# Reshaping a minibinder against ribosomal protein L14

The starting design was a helical minibinder of 69 residues, and its target was eukaryotic ribosomal protein L14. At the outset, the binder had no reliably predicted position on the target's surface.

Target sequence: MIHVETKLDVADNSGAIKAQCIKVLRNKKYAQIGDEIVVSIKKARPNKKVKKGEVHRAVVVRTKKEFTRQDGSTIRFKKNEIVIVNQDKEPVGNRIFGPVTYELRLKNYLKIISLSTLII

Starting binder: SIEEFLREFRKKYPGLEDKYEIIEALLEHMLKNGGKIKESTINFLKREMPEVFDDLIKEIREFMKKENQ

The predicted pose of the binder on its target:
Amino acid sequence: MIHVETKLDVADNSGAIKAQCIKVLRNKKYAQIGDEIVVSIKKARPNKKVKKGEVHRAVVVRTKKEFTRQDGSTIRFKKNEIVIVNQDKEPVGNRIFGPVTYELRLKNYLKIISLSTLII
Amino acid sequence: SIEEFLREFRKKYPGLEDKYEIIEALLEHMLKNGGKIKESTINFLKREMPEVFDDLIKEIREFMKKENQ
């Protein structure tokens, strides 16, 4: 489960590599796919938009905890992963690595979907 | 208190939606860490809330000064 203090991997090319959750928005204790969180950047690539030590908004795009779809199928991922976003929920980077889920489309993360190569 | 801070700030700047809970979380984090206002937090607030940033950071600094007394 993703909560305050959870360490996260970043699935975009913003420059951030590792992050840690500071707050799950909308007064939730745990974040699921499509939830918005505030993170601090713990590791970053040099010469990129997002730097180590910065605080950013992020959207959860993959979780280790499985979730069940209405047809009874379940989905889980190997890592908890996020995409760094601005206040308008748009990605800071221009490329998203790995698969995203249709639940993100249902929550109107259309820019995240458009930058992704595989939707599952 | 943080609740009073947010109540007064919300009166002054309504319509900031989820930004009030971000302010709350950052105030709680700062108090737990001895009232320090890190540069990374200042830069985040400037990016997140540019229209209210100058007044917000002034009020946060005053709030932290009072809590350290």
């Amino acid at each position: 489960m993703i909560h305050v203090e959870t360490k996260l991997d970043v699935a975009d090319n913003s420059g951030a590599i590792k992050a840690q959750c500071i707050k799950v928005l909308r007064n939730k204790k745990y974040a699921q796919i499509g939830d918005e969180i505030v993170v601090s950047i713990k590791k970053a690539r040099p010469n990129k938009k997002v730097k180590k030590g910065e605080v950013h908004r992020a959207v959860v795009v993959r979780t280790k905890k499985e979730f069940t779809r209405q047809d009874g199928s379940t989905i889980r991922f190997k890592k908890n992963e996020i995409v760094i976003v601005n206040q308008d929920k748009e990605p800071v980077g221009n490329r998203i690595f790995g698969p995203v889920t249709y639940e993100l489309r249902l929550k109107n993360y259309l820019k995240i979907i458009s930058l992704s190569t595989l939707i599952i | 208190s943080i609740e009073e801070f947010l109540r007064e700030f919300r009166k002054k700047y309504p319509g900031l939606e989820d930004k009030y809970e971000i302010i709350e979380a950052l105030l709680e984090h700062m108090l737990k860490n001895g009232g320090k206002i890190k540069e990374s937090t200042i830069n985040f607030l400037k990016r997140e809330m540019p229209e209210v940033f100058d007044d917000l950071i002034k009020e946060i600094r005053e709030f932290m000064k009072k809590e350290n007394q």

Every structure and outcome here was computed, with each change judged from a predicted interface and nothing measured in the lab. Each round made one or two substitutions in the best design so far, called the reference, and was compared against it.

## Round 1: Ala25

With glycine in place of the binder's Ala25, the modelled interface improved greatly. The binder now took up a definite position, with Gly25, in its second helix, just grazing the target's Ile22 and Lys23. Glycine has no side chain to contribute, so the likely benefit was room: removing a methyl group may have let the helix lie close against the target's strand. This design became the reference.

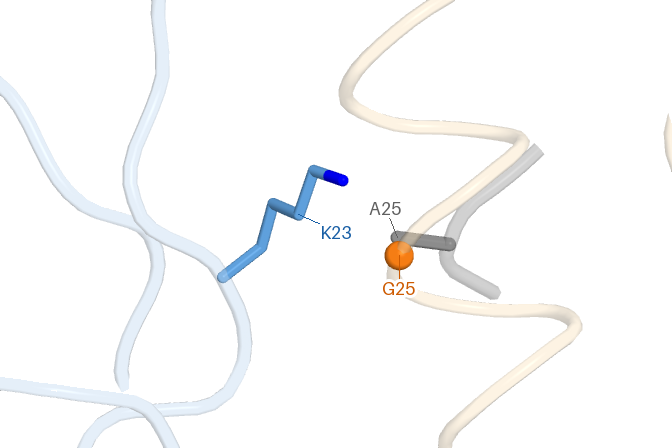
Glycine in place of Ala25 near the target's Lys23, with the old side chain in gray, the new one in orange and target residues in blue. In every panel, a dashed line is a polar contact in that particular model; a bond that most other predictions lack is treated as absent in the text.

## Round 2: Phe44

Tyrosine in place of Phe44, in the binder's third helix, was predicted to be damaging. Phenylalanine had rested against the target's Val38, Val55 and His56, and tyrosine kept only the last two. The binder's Ile22 also lost touch with the target's Leu25. Tyrosine adds a polar hydroxyl to the ring, which plausibly suited this valine-rich patch poorly. Phe44 stayed.

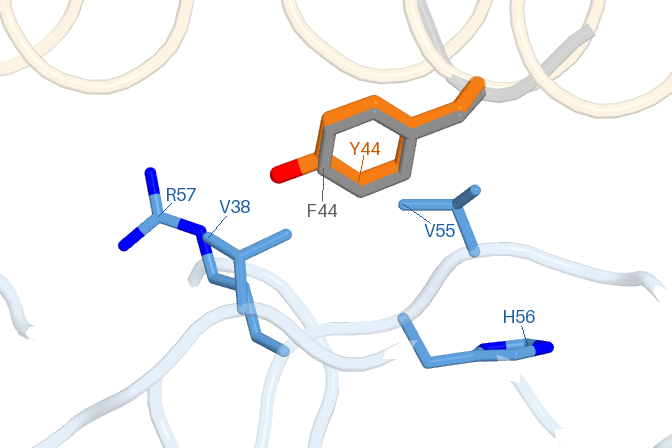
Tyrosine in place of Phe44, with the target's Val38, Val55, His56 and Arg57.

## Round 3: Ile22 and Glu48

Leucine in place of the binder's Ile22, together with valine in place of its Glu48, made the modelled interface deteriorate sharply. The binder no longer had a dependable placement. In the reference, its Ile22 had leaned on the target's Leu25, while Glu48 had lain against the target's Arg57 and formed a salt bridge with it. Valine cannot pair with a charge, and leucine branches differently from isoleucine, so either or both could have been responsible. Neither was kept.

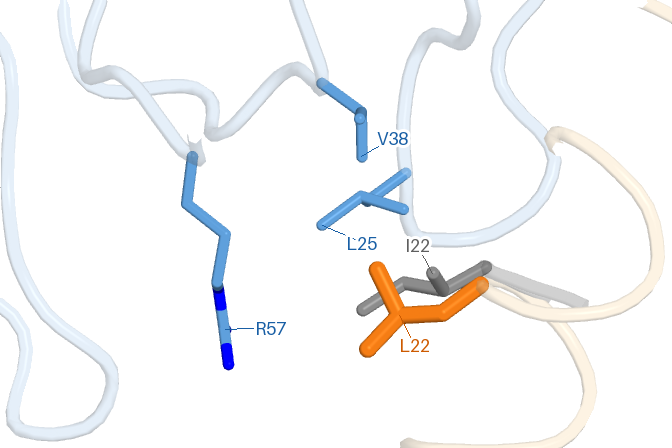
Leucine in place of the binder's Ile22, with the target's Leu25, Val38 and Arg57.

## Round 4: Glu24

Aspartate in place of the binder's Glu24 was predicted to be tolerated. From the second helix, both acids formed a salt bridge with the target's Lys23. Aspartate is one carbon shorter, but the long, flexible lysine could presumably make up the distance. With nothing gained, the reference kept Glu24.

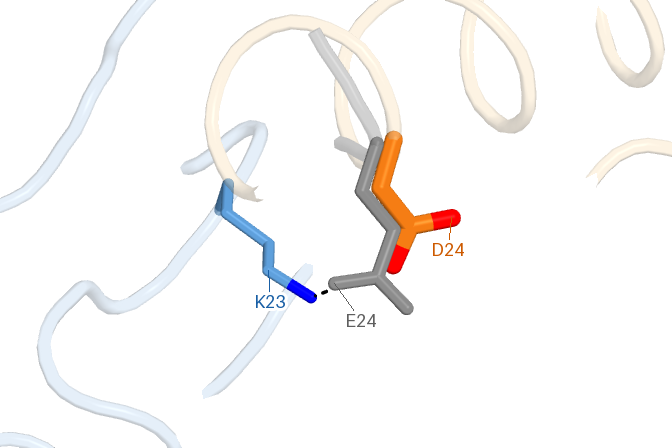
Aspartate in place of Glu24, with the target's Lys23.

## Round 5: Ser40 and Arg47

Arginine in place of Ser40 and lysine in place of Arg47, both in the binder's third helix, left the modelled interface about level. Ser40 had hydrogen bonded to the backbone of the target's Gly53. Arg40 bonded to the backbone of Lys52 instead, lay along Gly53 and Glu54, and made a salt bridge with Glu54. At binder position 47, a hydrogen bond to the backbone of the target's Val55 gave way to one from the binder's backbone to the target's Gln87.

Elsewhere, the binder's Ile22, Phe44 and Glu48 lost their packing against the target's Leu25, Val38 and Arg57, respectively. Gains and losses may have cancelled, and the pair was not carried forward.

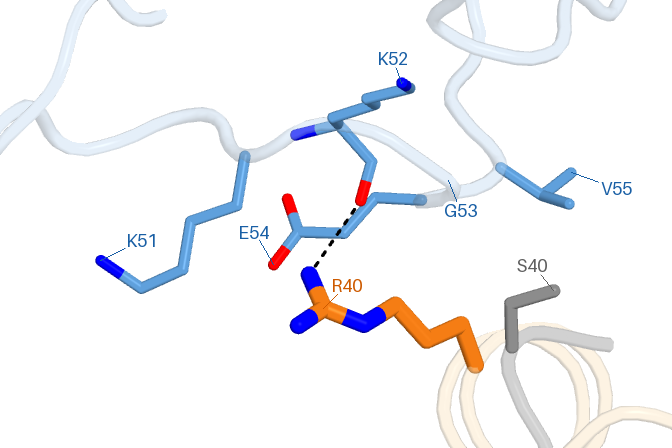
Arginine in place of Ser40, with the target's Lys51, Lys52, Gly53, Glu54 and Val55.

## Round 6: Arg47

Asparagine in place of the binder's Arg47 made little difference to the modelled interface. The shorter residue gave up the hydrogen bond to the backbone of the target's Val55 and only brushed its Gln87. Once again, the binder's Ile22 and Phe44 slipped off the target's Leu25 and Val38. None of these contacts therefore seemed essential, and the reference was unchanged.

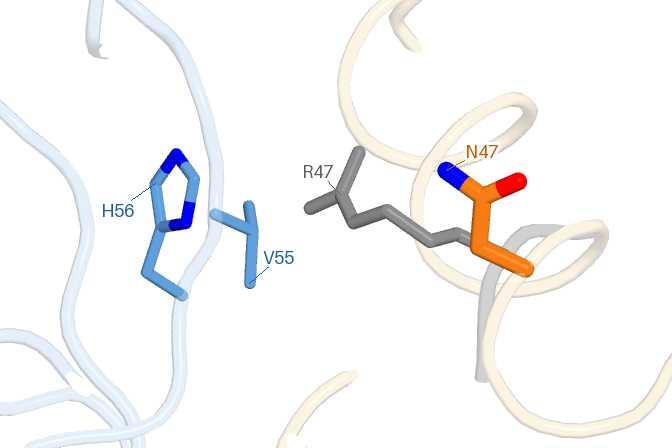
Asparagine in place of Arg47, with the target's Val55 and His56.

## Round 7: Asp18

Glutamate in place of Asp18, in the binder's second helix, was predicted to be advantageous. Both acids made a salt bridge with the target's Arg57, and both sat near the like charge of its Glu36. The only new contact looked unfavorable, as the binder's Lys19 came close to the equally positive Arg57.

The contacts thus did not explain the gain. Glutamate's extra reach may have allowed a better salt bridge geometry, and it also tends to suit helices better than aspartate does. Glu18 entered the reference.

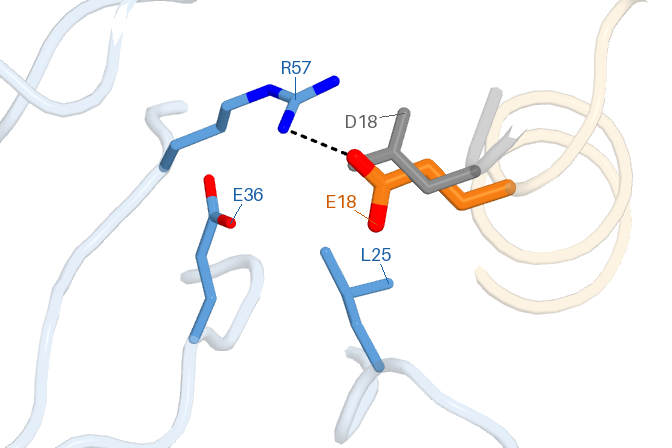
Glutamate in place of Asp18, with the target's Leu25, Glu36 and Arg57.

## Round 8: Phe44

The modelled interface deteriorated with histidine in place of the binder's Phe44. Histidine still lay against the target's Val55 and His56, and added a hydrogen bond to the Val55 backbone, but it no longer reached Val38. Like tyrosine, it brought polar atoms to a largely greasy spot. That seems a better explanation than the missing Val38 contact alone, which had also been lost harmlessly in rounds 5 and 6. Phenylalanine was retained.

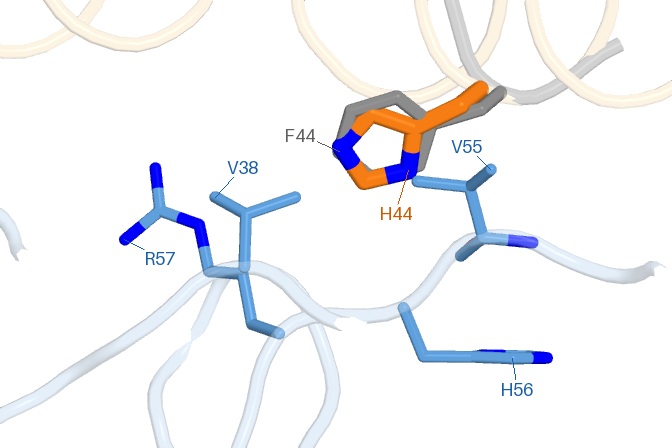
Histidine in place of Phe44, with the target's Val38, Val55, His56 and Arg57.

## Round 9: Arg47

Lysine in place of the binder's Arg47, this time alone, was predicted to be tolerated. In the current reference, Arg47 hydrogen bonded to the backbone of the target's Val55 and, through its own backbone, to the target's Gln87. Lysine kept only the second bond, which needs no particular side chain. As with asparagine, the Val55 bond appeared dispensable. The reference kept arginine.

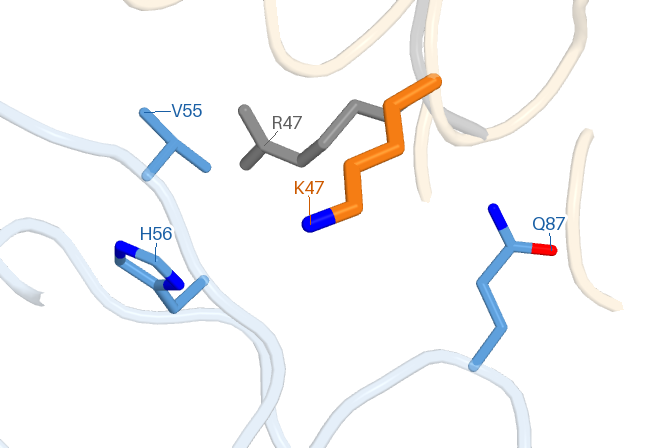
Lysine in place of Arg47, with the target's Val55, His56 and Gln87.

## Round 10: Lys19 and Ser40

With alanine in place of the binder's Lys19 and glycine in place of its Ser40, the modelled interface improved. Ala19 made no lasting contact with the target, and removed a positive charge from beside the target's Arg57. Gly40 gave up serine's hydrogen bond to the backbone of the target's Gly53 and only skimmed Gly53, Glu54 and Val55. The binder's Glu48 also gained a backbone hydrogen bond to the target's Gln87.

Less repulsion, a closer fit of the third helix, or both could account for the result. Neither substitution was tested alone, and both were carried into the new reference.

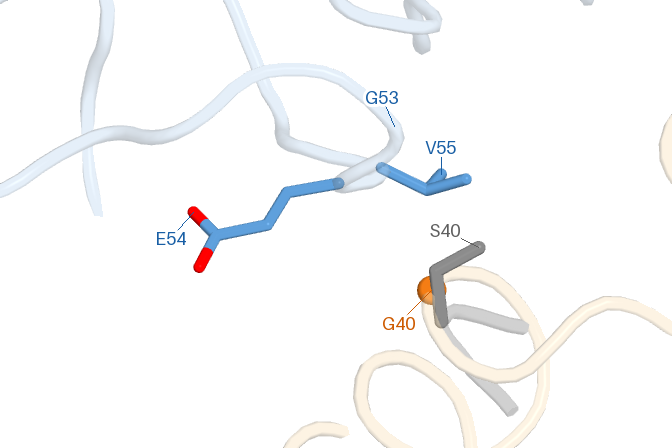
Glycine in place of Ser40, with the target's Gly53, Glu54 and Val55.

## Round 11: Glu28

Asparagine in place of the binder's Glu28 left the modelled interface essentially unchanged. Although this position lay in the second helix, neither residue engaged the target consistently, which probably explains why losing the charge mattered so little. The substitution was not kept.

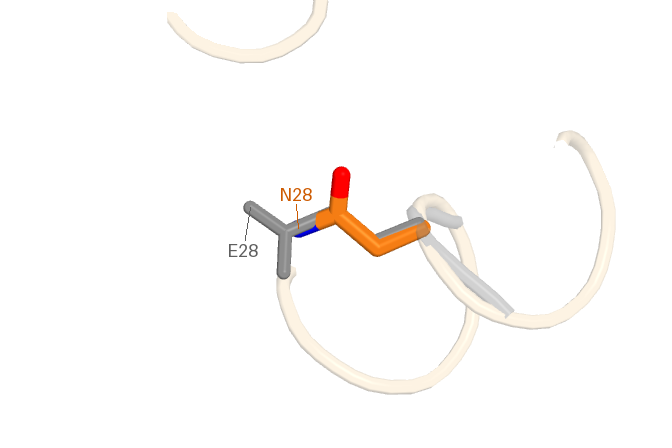
Asparagine in place of Glu28, with no target residue near enough to be drawn.

## Round 12: Glu18

Arginine in place of the binder's Glu18 was predicted to be damaging. The charge reversal ended the awkward pairing with the target's Glu36, but it replaced the salt bridge to the target's Arg57 with two positive charges side by side. The binder's Glu21 also stopped packing against the target's Arg26. Of the two charged neighbors, Arg57 appeared to matter more, and Glu18 remained.

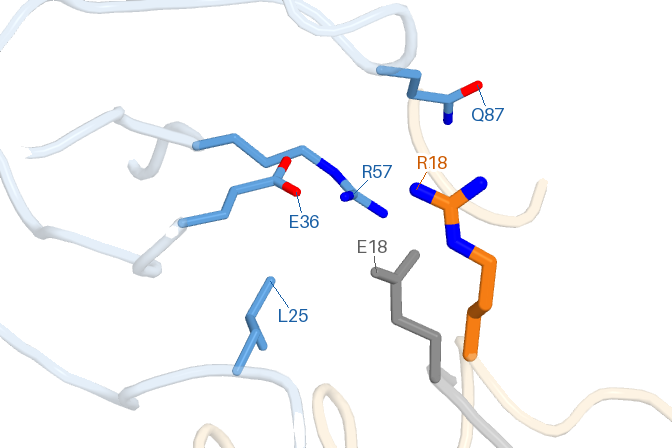
Arginine in place of Glu18, with the target's Leu25, Glu36, Arg57 and Gln87.

## Round 13: Met49

Leucine in place of the binder's Met49 was predicted to be neutral. This position lay in a loop just after the third helix, and neither hydrophobic side chain held a contact with the target. The reference stayed as it was.

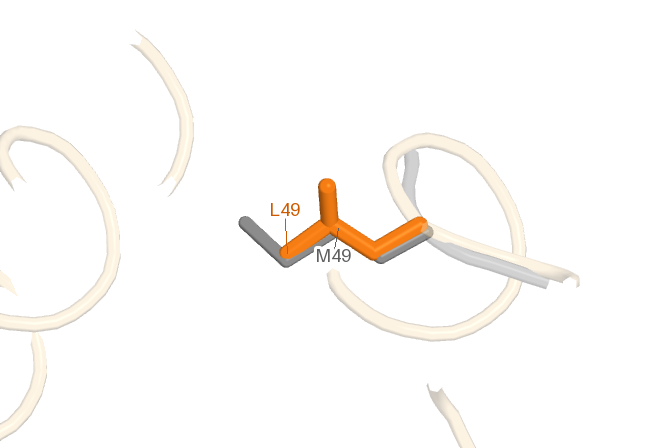
Leucine in place of Met49, with no target residue near enough to be drawn.

## Round 14: Lys32 and Glu48

The combination of glutamine in place of the binder's Lys32 and aspartate in place of its Glu48 was predicted to be tolerated. Lys32, in the second helix, had formed a salt bridge with the target's Glu5, which glutamine hardly reached. Asp48 lost glutamate's packing against the target's Arg57 and Gln87, along with its side-chain hydrogen bond to Gln87. It did preserve the Arg57 salt bridge and the backbone bond to Gln87.

Meanwhile, the binder's Glu18 and Ile22 settled against the target's Leu25, and that isoleucine picked up the target's Val38 as Phe44 let go of it. Keeping a negative charge at position 48 may have been what held the result steady. Neither substitution was adopted.

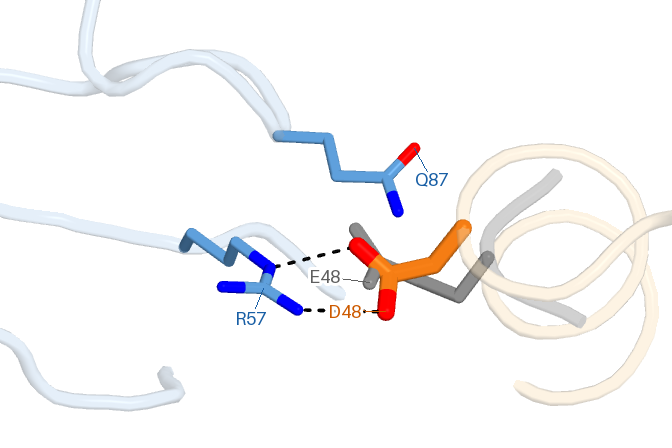
Aspartate in place of Glu48, with the target's Arg57 and Gln87.

## Round 15: Glu59

The modelled interface held steady with leucine in place of the binder's Glu59. This position, in the fourth helix, had no persistent contact with the target before or after, so even a switch from charged to greasy apparently went unfelt there. Glu59 was retained.

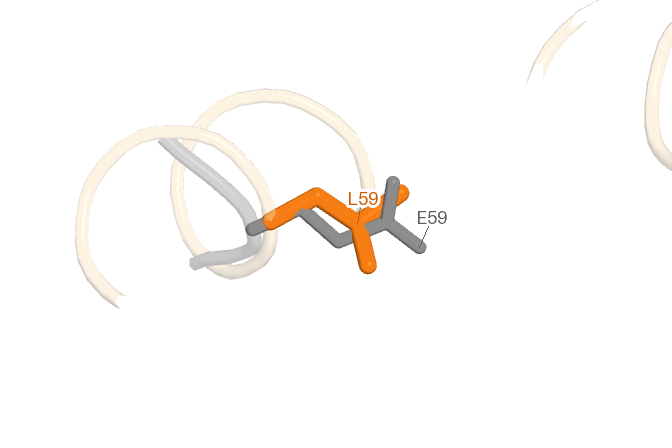
Leucine in place of Glu59, with no target residue near enough to be drawn.

## Round 16: Glu48

Histidine in place of the binder's Glu48 caused the modelled interface to deteriorate. The ring still lay against the target's Arg57 and Gln87, and the backbone bond to Gln87 survived. However, the salt bridge and the side-chain hydrogen bond were gone, and the binder's Phe44 traded the target's Val38 for Arg57. Histidine kept the packing without the charge, whereas aspartate had done the reverse, suggesting that charge counted for more. The reference kept Glu48.

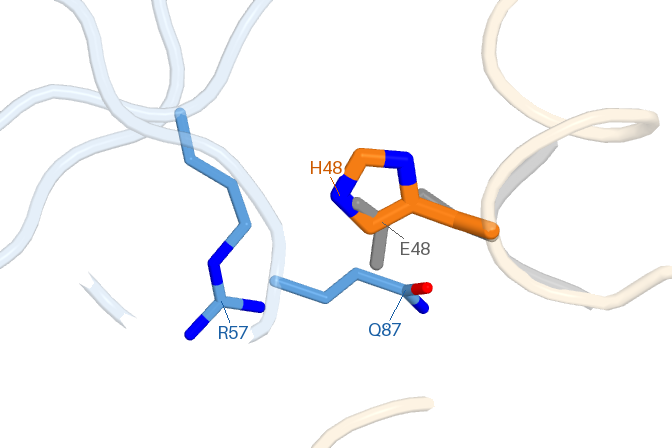
Histidine in place of Glu48, with the target's Arg57 and Gln87.

## Round 17: Glu48

Tyrosine in place of the binder's Glu48 was predicted to be damaging. It kept the packing and backbone bond with the target's Gln87, but lost the side-chain hydrogen bond there and all contact with the target's Arg57. The binder's Phe44 again shifted from the target's Val38 to Arg57, its Ile22 took up Val38, and its Arg47 gained a backbone bond to Gln87. These additions apparently could not replace the salt bridge, and Glu48 stayed.

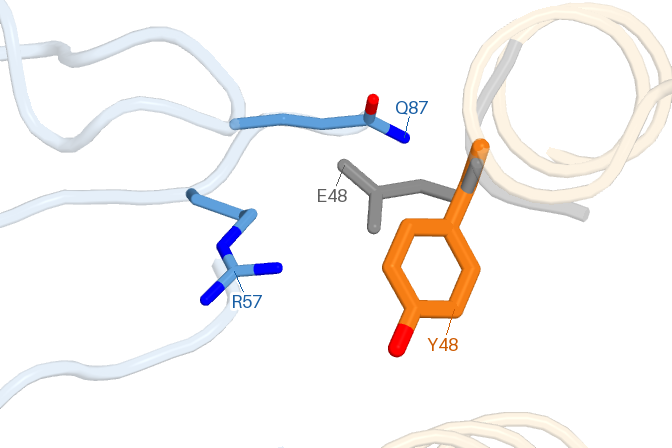
Tyrosine in place of Glu48, with the target's Arg57 and Gln87.

## The final design

The best design overall was the reference from round 10, with glutamate in place of Asp18, alanine in place of Lys19, and glycine in place of both Ala25 and Ser40. Its modelled interface was confidently placed and greatly improved over the start.

Final binder: SIEEFLREFRKKYPGLEEAYEIIEGLLEHMLKNGGKIKEGTINFLKREMPEVFDDLIKEIREFMKKENQ

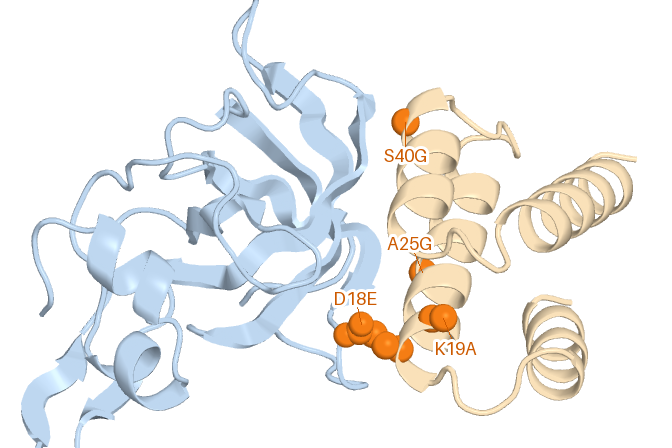
The whole final complex, with the target in pale blue, the binder in pale orange and the side chains that differ from the start as orange spheres.

## What this target wants from a binder

The predictions favored two helices laid across the target's strands, with acids at binder positions 18 and 48 both pairing with the target's Arg57. Glutamate beat aspartate at 18, while aspartate was tolerated at 48 in a double substitution. They also favored a nonpolar phenylalanine at binder position 44, over the target's Val38, Val55 and His56, and glycine at 25, beside the target's Ile22 and Lys23. Alanine at 19 and glycine at 40 were advantageous as a pair.

Around this core, the binder's Glu21 lay along the target's loop from Leu25 to Asn27 and hydrogen bonded to its backbone, while the binder's Leu26 and His29 covered the target's Ile22. Those three binder positions were never varied. Binder position 24 accepted either acid opposite the target's Lys23, and position 47 accepted lysine or asparagine. The salt bridge from the binder's Lys32 to the target's Glu5 was lost without predicted harm, though only alongside another change.

The predictions argued against a positive charge at 18, an uncharged residue at 48, a more polar ring at 44 and even alanine's small bulk at 25.